# Binder replacements against a bacterial probable nicotinate-nucleotide adenylyltransferase

The target was a probable nicotinate-nucleotide adenylyltransferase from bacteria.

Target sequence: MTEETKTRKEFNLLPSQKEELATKNSDNLKIGIFGGTFNPVHFGHLRTAEEVHEKLGLNLVLFVPASRPPHKNSSRIVPFIHRWKMLELALADNSHFTLSDIENRRPGKSYSIDTLRHLRKIYPKPNSLYFLLGIDAFQEITTWKDYKKLFELTSFVILARPGYNIRGTYDLLRSKISGYYEYDEENNLFSHPSLEAVHFCQVTLLDISSTRIRKLVSGGQSIRYLVPDSVKEYIEKTHIYQG

Starting minibinder sequence: SEEEIRRELEEGVARAKEILNKRLDETLERKRREGDDDPDEILEFSISFTVGGRYYILFLTYS

The predicted pose of the binder on its target:
């Protein structure tokens, strides 16, 4: 019995309207780093990024879509090229949001420590990096590769709703990272004499999820007002998420 | 100059393909060594470059 195993290599060349780079002569930039799968990007992501940009006085927010392909659950994460295109469409009219394909450029597994080391080479000190993540993700930070070194490379911005427990974050930082972290109530952050700060940023958390959007699409239901119209039109034209 | 830009783009794409093929080969070799043989996995790579003041991204998908 001889069966040919089909393997396919596909190349796609796209011009980019958003670029990671181009601030070689700029110092003292404040750069937000917003990682995610963005499958698809939606107003929950965009609203959060806008509020953090405004509240922290960031110069720009860099969206970093994850590269990881689906494993055995092959229908849930569309190829990177689609997620990239939807981000380009969503960010087109916002001059302080941009994109990076950095996680899709590396071989092997994509770890945040590698992304941040690369970004720190592009934006060396005194530029400030601000890594955005939700409180639940931050509480699991000790499971991240080289997690202690992350606090040398970037400030963190914990995306919070009212009433979250500052004490839990305090205990984590002092017990797992450094006993020299101290809470600065006036600025709502934890500071350290030599490591990067950990900020809390209260944002409008819209109840929008990519999982719900994909479910609506597969069920033939409208996603209007959950994503930008250009993203909705892209999904309709390409038939992604149909099943 | 328009023809020169087109030629430079073709050369940039060729070099980018070579890099992406090398990354794919290295990834497949590592997976073979580690016994990581998930037949349903889709591998994706990209590389960006500039020609004539414009940015391009070349994507590679391997399934």
């Amino acid at each position: 019995m001889t069966e040919e195993t089909k393997t396919r290599k596909e190349f796609n060349l796209l011009p980019s309207q958003k670029e990671e780079l181009a601030t070689k002569n700029s110092d003292n930039l404040k750069i937000g780093i917003f990682g995610g799968t963005f499958n698809p990007v939606h107003f929950g992501h965009l609203r959060t990024a806008e509020e953090v940009h405004e509240k922290l006085g960031l110069n720009l927010v860099l969206f970093v879509p994850a590269s990881r392909p689906p494993h055995k659950n092959s229908s849930r994460i569309v190829p990177f090229i689609h997620r990239w295109k939807m981000l380009e469409l969503a960010l087109a009219d916002n001059s302080h949001f941009t994109l990076s394909d950095i996680e899709n450029r590396r071989p092997g597994k994509s770890y945040s420590i590698d992304t941040l080391r690369h970004l720190r080479k592009i934006y060396p000190k005194p530029n400030s990096l601000y890594f955005l993540l939700g409180i639940d993700a931050f509480q699991e930070i000790t499971t991240w590769k080289d997690y202690k070194k992350l606090f040398e490379l970037t400030s963190f911005v914990i995306l919070a709703r009212p009433g979250y427990n500052i004490r839990g974050t305090y205990d984590l930082l002092r017990s797992k990272i450094s006993g020299y972290y101290e809470y600065d109530e006036e600025n709502n952050l934890f500071s350290h004499p030599s490591l990067e700060a950990v900020h809390f940023c209260q944002v409008t958390l819209l109840d929008i999820s990519s999982t719900r959007i994909r479910k609506l699409v597969s069920g033939g239901q409208s996603i209007r007002y959950l994503v930008p119209d250009s993203v909705k039109e892209y999904i309709e034209k390409t038939h992604i998420y149909q099943g | 100059s328009e023809e020169e830009i087109r030629r430079e783009l073709e050369e940039g794409v060729a070099r980018a393909k070579e890099i992406l093929n090398k990354r794919l080969d290295e990834t497949l070799e590592r997976k073979r060594r580690e016994g990581d043989d998930d037949p349903d996995e889709i591998l994706e790579f990209s590389i960006s470059f500039t020609v004539g003041g414009r940015y391009y991204i070349l994507f590679l998908t391997y399934s």

All structures and binding outcomes here were predicted computationally rather than measured.

1. With Ser48Ala and Phe59Thr applied to the starting binder, predicted binding was reduced. Binder Phe59, on the second strand, had paired its backbone with target Asn12 and set its ring against target Leu14, Phe80, Ile81 and Trp84. Binder Ser48 had only grazed target Asp101 and Arg105. The variant could not be placed reliably on the target. Threonine is probably too small and polar for that hydrophobic cluster, although the two replacements were not separated. The starting design remained the baseline.

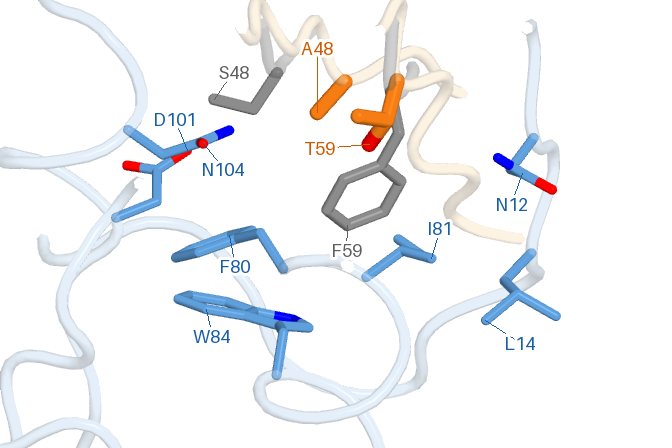
Phe59Thr and Ser48Ala near target Leu14, Phe80, Trp84 and Asp101, with old side chains in gray, new ones in orange and target residues in blue. These views use one predicted model apiece and draw its polar contacts as dashes; only those that persist from model to model count as bonds in the text.

2. Introducing Tyr55Ser and Phe59Pro lowered predicted binding. Binder Tyr55 had made a backbone hydrogen bond with target Ser16 and rested against target Ser16 and Glu19. No dependable complex emerged, but chemistry suggests a cause: both aromatic rings were gone, and proline lacks the backbone NH used in strand pairing, which could have disrupted the link to target Asn12. Neither replacement was kept.

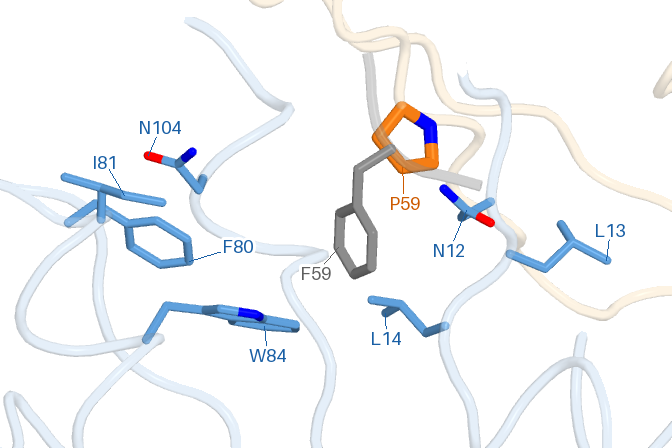
Phe59Pro with target Asn12, Leu14, Phe80, Ile81 and Trp84.

3. Given Leu9Ile, the binder was predicted to bind about as before. This position on the first helix only brushed target Leu13 with either side chain, so exchanging similar hydrophobic residues probably made little difference to the interface. The baseline kept its leucine.

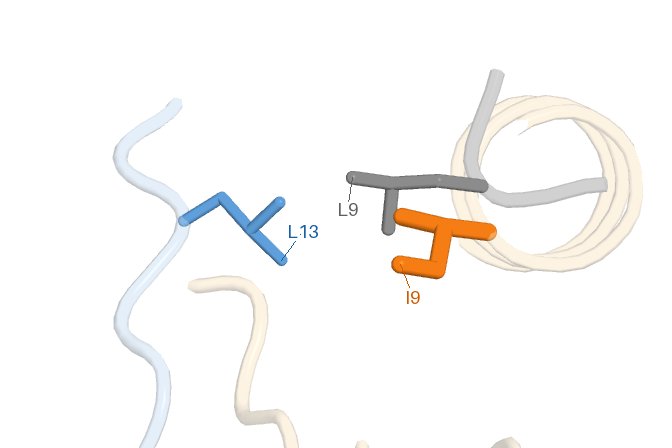
Leu9Ile beside target Leu13.

4. When Arg54Gln and Ile57Val were introduced, the prediction was tighter binding. Binder Arg54 had made no lasting contact, whereas Gln54 lay against target Pro15 and hydrogen-bonded to the backbone of target Ser16. Binder Val57 preserved the isoleucine's backbone pairing with target Leu14 and its contact with target Trp84. Elsewhere, binder Arg23 gained packing against target Arg105. The glutamine's new contacts offer a plausible explanation, but neither replacement was tested alone. Both entered the baseline.

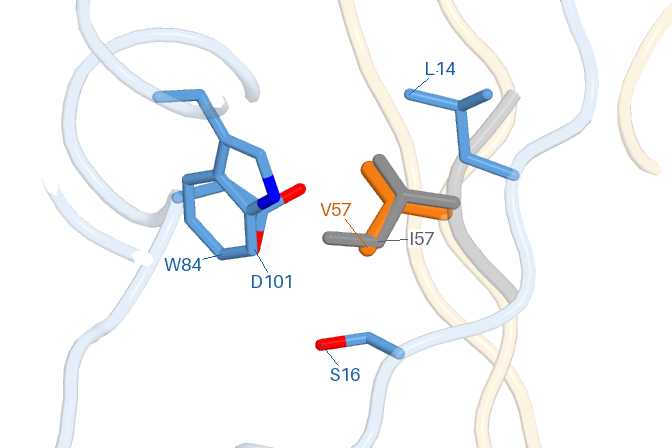
Ile57Val with target Leu14, Ser16, Trp84 and Asp101.

5. With Phe49Leu and Val57Trp applied, binding was expected to weaken. Binder Phe49 had leaned on target Leu13, and binder Val57 on target Trp84. The variant had no trustworthy binding mode to inspect. Isoleucine and valine, both compact and branched in a way that suits strands, had fitted at position 57, so tryptophan may have been too bulky. Losing the ring at position 49 could also have contributed. The baseline was unchanged.

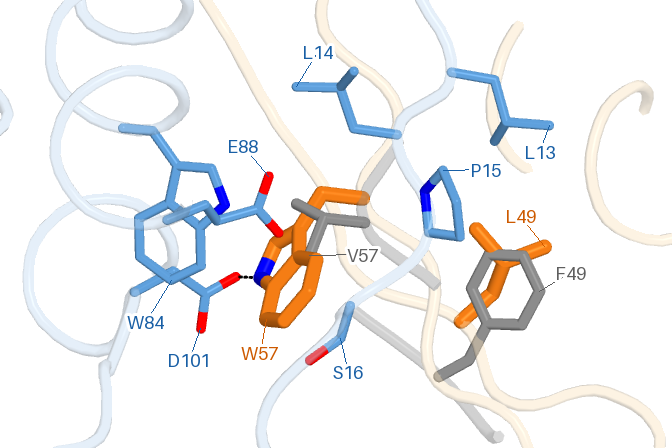
Val57Trp and Phe49Leu with target Leu13, Leu14, Pro15 and Trp84.

6. Introducing Ser46Met and Gln54Tyr lowered predicted binding sharply. Binder Ser46, on the first strand, had hydrogen-bonded to target Asp101 and Asn104, and had also packed and paired its backbone with the latter. Methionine is longer and has no hydroxyl to offer such polar partners. Tyrosine, meanwhile, displaced the glutamine that had reached target Pro15 and Ser16. Either loss could have mattered, and the modelled complex was too uncertain to tell. The variant was dropped.

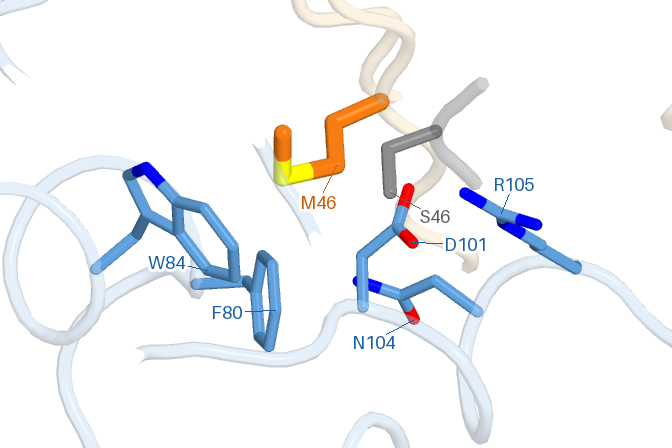
Ser46Met with target Phe80, Trp84, Asp101, Asn104 and Arg105.

7. Carrying Phe49Met and Tyr55Phe, the binder was predicted to bind about as readily as the baseline. Binder Met49 only skimmed target Leu13, where the ring had packed. Binder Phe55 kept its backbone bond and packing with target Ser16 but lost the tyrosine's contacts with target Lys18 and Glu19, and binder Gln54 slipped off target Pro15. These side-chain contacts therefore seemed fairly dispensable while the strand pairing held. Neither replacement was carried forward.

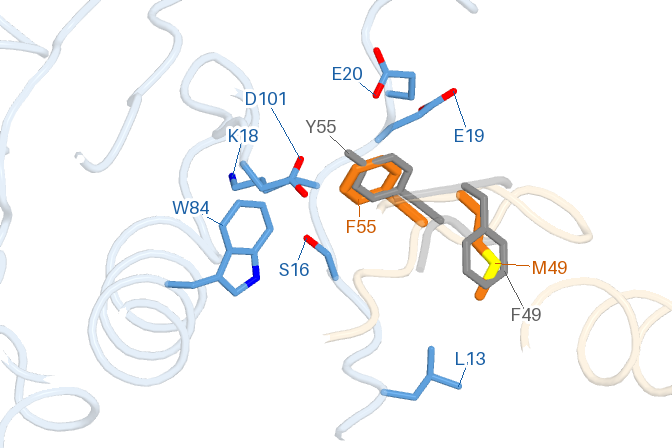
Tyr55Phe and Phe49Met with target Leu13, Ser16, Lys18 and Glu19.

8. When Ile47Val and Leu58Ser were introduced, the prediction was much looser binding. Binder Leu58 had nestled against target Phe11 and Leu13, while binder Ile47 had hardly reached target Asp101. No reliable placement was found for the variant. The serine is the likelier culprit, since a small polar side chain would leave those hydrophobic target residues poorly covered, but its effect was not isolated. The baseline stood.

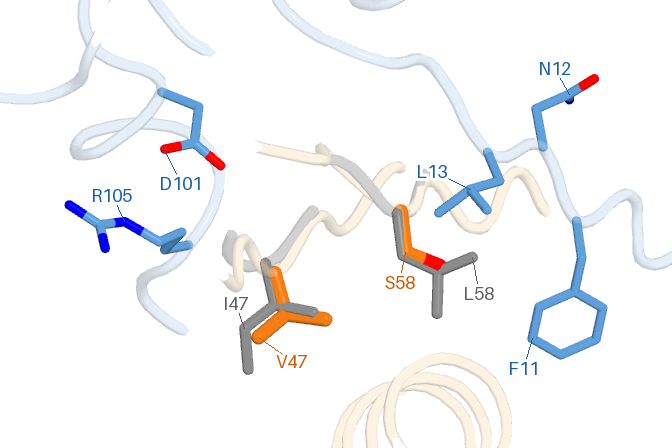
Leu58Ser and Ile47Val with target Phe11, Leu13, Asp101 and Arg105.

9. With Ile42Asp and Phe59Met applied, computed binding was greatly reduced. Binder Ile42 had sat in a loop, in marginal contact with target Arg68, and the new contacts could not be established. Methionine is hydrophobic, but its flexible chain may be a poor substitute for a flat ring among target Leu14, Phe80, Ile81 and Trp84. That would agree with the threonine and proline results at position 59, though the new charge in the loop may have shared the blame. Both replacements were discarded.

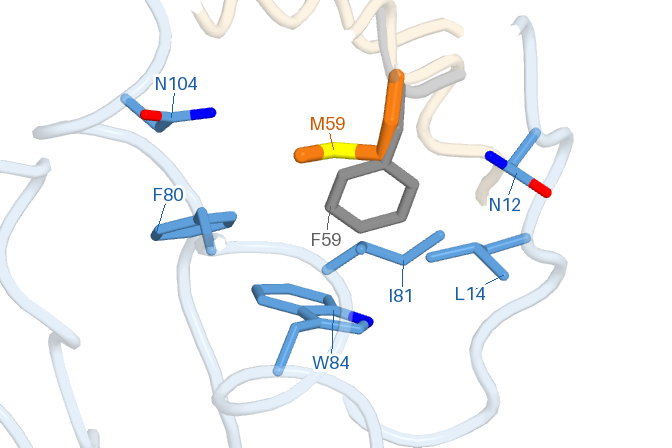
Phe59Met with target Asn12, Leu14, Phe80, Ile81 and Trp84.

10. Introducing Lys17Glu and Ser46Ile lowered the expected binding. Binder Lys17, on the first helix, had lain against target Phe11, a contact that lysine's long aliphatic stem suits. Glutamate shortened that stem and reversed the charge, while isoleucine removed the hydroxyl next to target Asp101 and Asn104. Without a credible bound structure, both remained possible causes. The baseline stayed as it was.

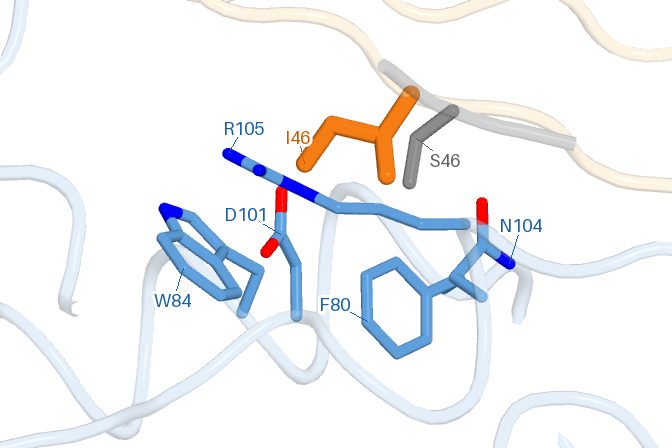
Ser46Ile with target Phe80, Trp84, Asp101 and Asn104.

11. Given Glu44Gln and Ser46Tyr, the binder was predicted to bind far less readily. Binder Glu44 had packed against target Pro79 and Phe80 and hydrogen-bonded to the backbone of the latter, near the start of a helix, where a negative charge is often favorable. Glutamine removed that charge, and tyrosine put a large ring where a serine had fitted. Crowding and a weakened hydrogen bond were both plausible, but the variant's position on the target was unresolved. It was not retained.

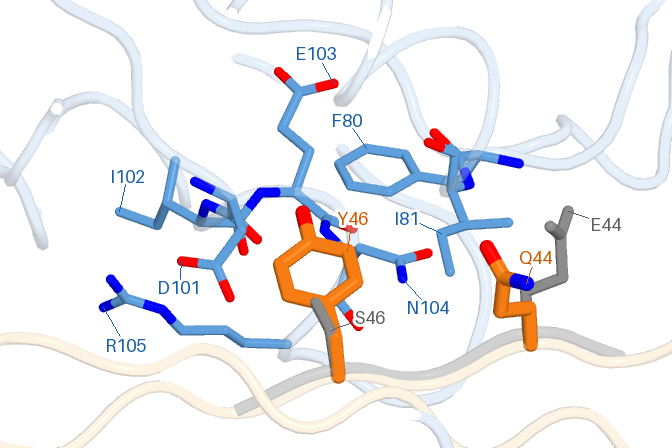
Ser46Tyr and Glu44Gln, with the variant overlaid on the earlier design's pose, near target Phe80, Ile81, Asp101 and Asn104.

12. When Ile47Asp was introduced alone, the prediction was much tighter binding. Binder Ile47 had made only glancing contact with target Asp101, and Asp47 made similarly faint contact with target Asp101 and Arg105, so the contacts did not explain a gain this large. Aspartate may have suited these charged surroundings better than a hydrophobic group, perhaps through attraction to the arginine, although the target's aspartate was also close. The variant became the baseline.

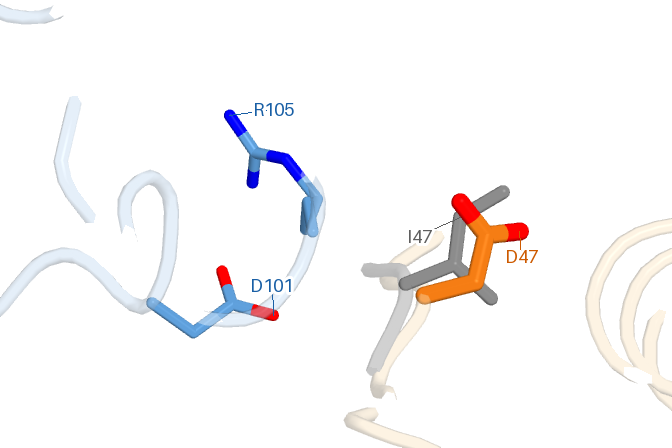
Ile47Asp with target Asp101 and Arg105.

13. With Arg6Glu and Arg23Met applied, predicted binding was enhanced. Both positions lay on the binder's first helix, and position 6 had no persistent target contact before or after. Binder Met23 traded the arginine's hydrogen bond to the backbone of target Arg105 for packing against target Arg105 and Pro107, and binder Phe45 also came to rest on that proline. Better nonpolar coverage of this loop may have helped, as may less positive charge near the target's basic residues. The replacements were not tested separately, and both joined the baseline.

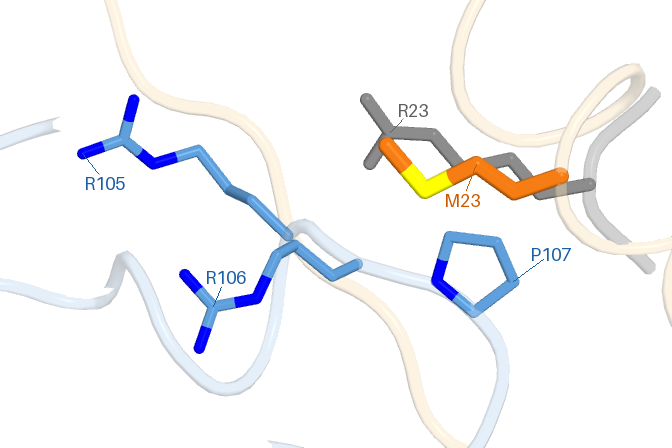
Arg23Met with target Arg105, Arg106 and Pro107.

14. Introducing Glu44Ile and Thr61Gln lowered modelled binding by a large margin. Binder Ile44 still touched target Phe80 but lost the hydrogen bond to its backbone and the packing on target Pro79. Binder Gln61 kept the backbone pairing with target Glu10. Nearby, binder Glu41 left target Pro70, and binder Ser46 lost a hydrogen bond and its packing with target Asn104. New contacts of binder Leu24 with target Lys9 and binder Ser46 with target Asp101 did not compensate. The losses clustered around position 44, which suggested the isoleucine was responsible without clearing the glutamine. The baseline was kept.

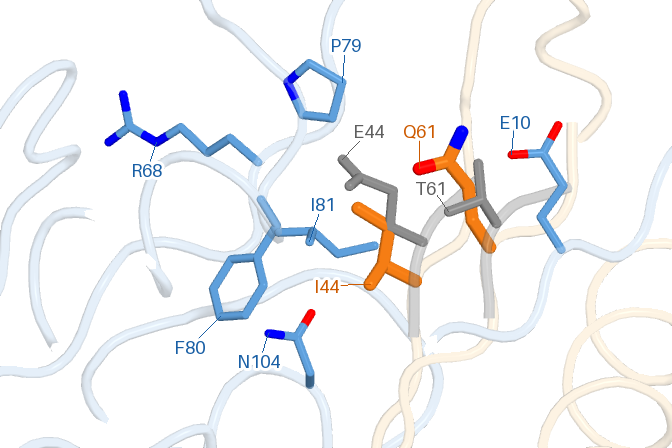
Glu44Ile and Thr61Gln with target Glu10, Pro79, Phe80 and Asn104.

15. Carrying Ser46Ile alone, the binder was predicted to bind much less readily. No convincing complex was obtained, but this time the loss could be assigned to position 46. Isoleucine cannot make the serine's side-chain hydrogen bonds at target Asp101 and Asn104, and it needs more room. A requirement for a small polar residue would also fit the methionine and tyrosine variants. Serine stayed in the baseline.

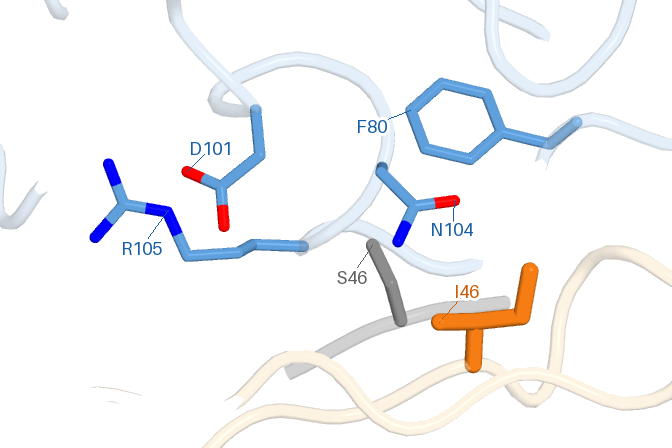
Ser46Ile with target Phe80, Asp101, Asn104 and Arg105.

16. When Phe45Ile and Tyr56Phe were introduced, the prediction was looser binding. Both binder positions kept their partners: target Pro107 for Ile45, and target Leu13 and Pro15 for Phe56. Packing was lost between binder Met23 and target Arg105 and between binder Ser46 and target Asn104, while binder Leu24 and Thr27 gained contact with target Lys9 and Pro107, respectively. The binder may have settled differently, but these mixed changes gave no clear explanation. Neither replacement was adopted.

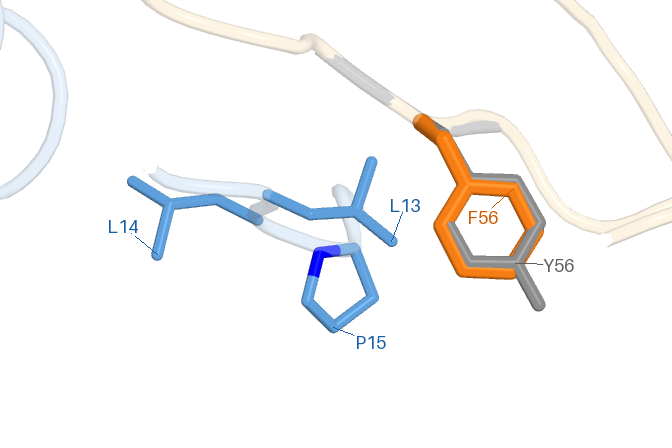
Tyr56Phe with target Leu13, Leu14 and Pro15.

The best design overall was variant 13, which carried Arg6Glu, Arg23Met, Ile47Asp, Arg54Gln and Ile57Val. It was predicted to bind far better than the starting design, and its interface was modelled with confidence.

Final sequence: SEEEIERELEEGVARAKEILNKMLDETLERKRREGDDDPDEILEFSDSFTVGGQYYVLFLTYS

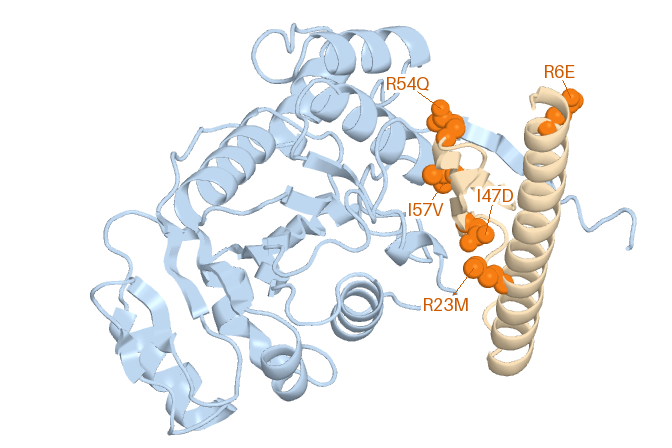
The whole final complex, with the target in pale blue, the binder in pale orange and the side chains that differ from the start as orange spheres.

For this target, the predictions favor a binder strand that pairs with the target's backbone, here through binder residues 55, 57, 59, 61 and 63 along target Arg8 to Ser16. That strand does best with phenylalanine at 59 for target Leu14, Phe80, Ile81 and Trp84, a hydrophobic residue such as leucine at 58 for target Phe11 and Leu13, and a compact branched residue at 57. Glutamine at 54 may add a useful hydrogen bond. These side-chain preferences were all inferred from paired replacements.

On the binder's first strand, the clearest predicted preferences, each tested alone, are serine at 46 for target Asp101 and Asn104, and aspartate over isoleucine at 47. The predictions also favor binder Glu44 for the backbone of target Phe80, and binder Met23 and Phe45 around target Pro107. They argue against bulk at binder positions 46 and 57, a nonpolar residue at 44, a small polar one at 58, and giving up the ring at 59.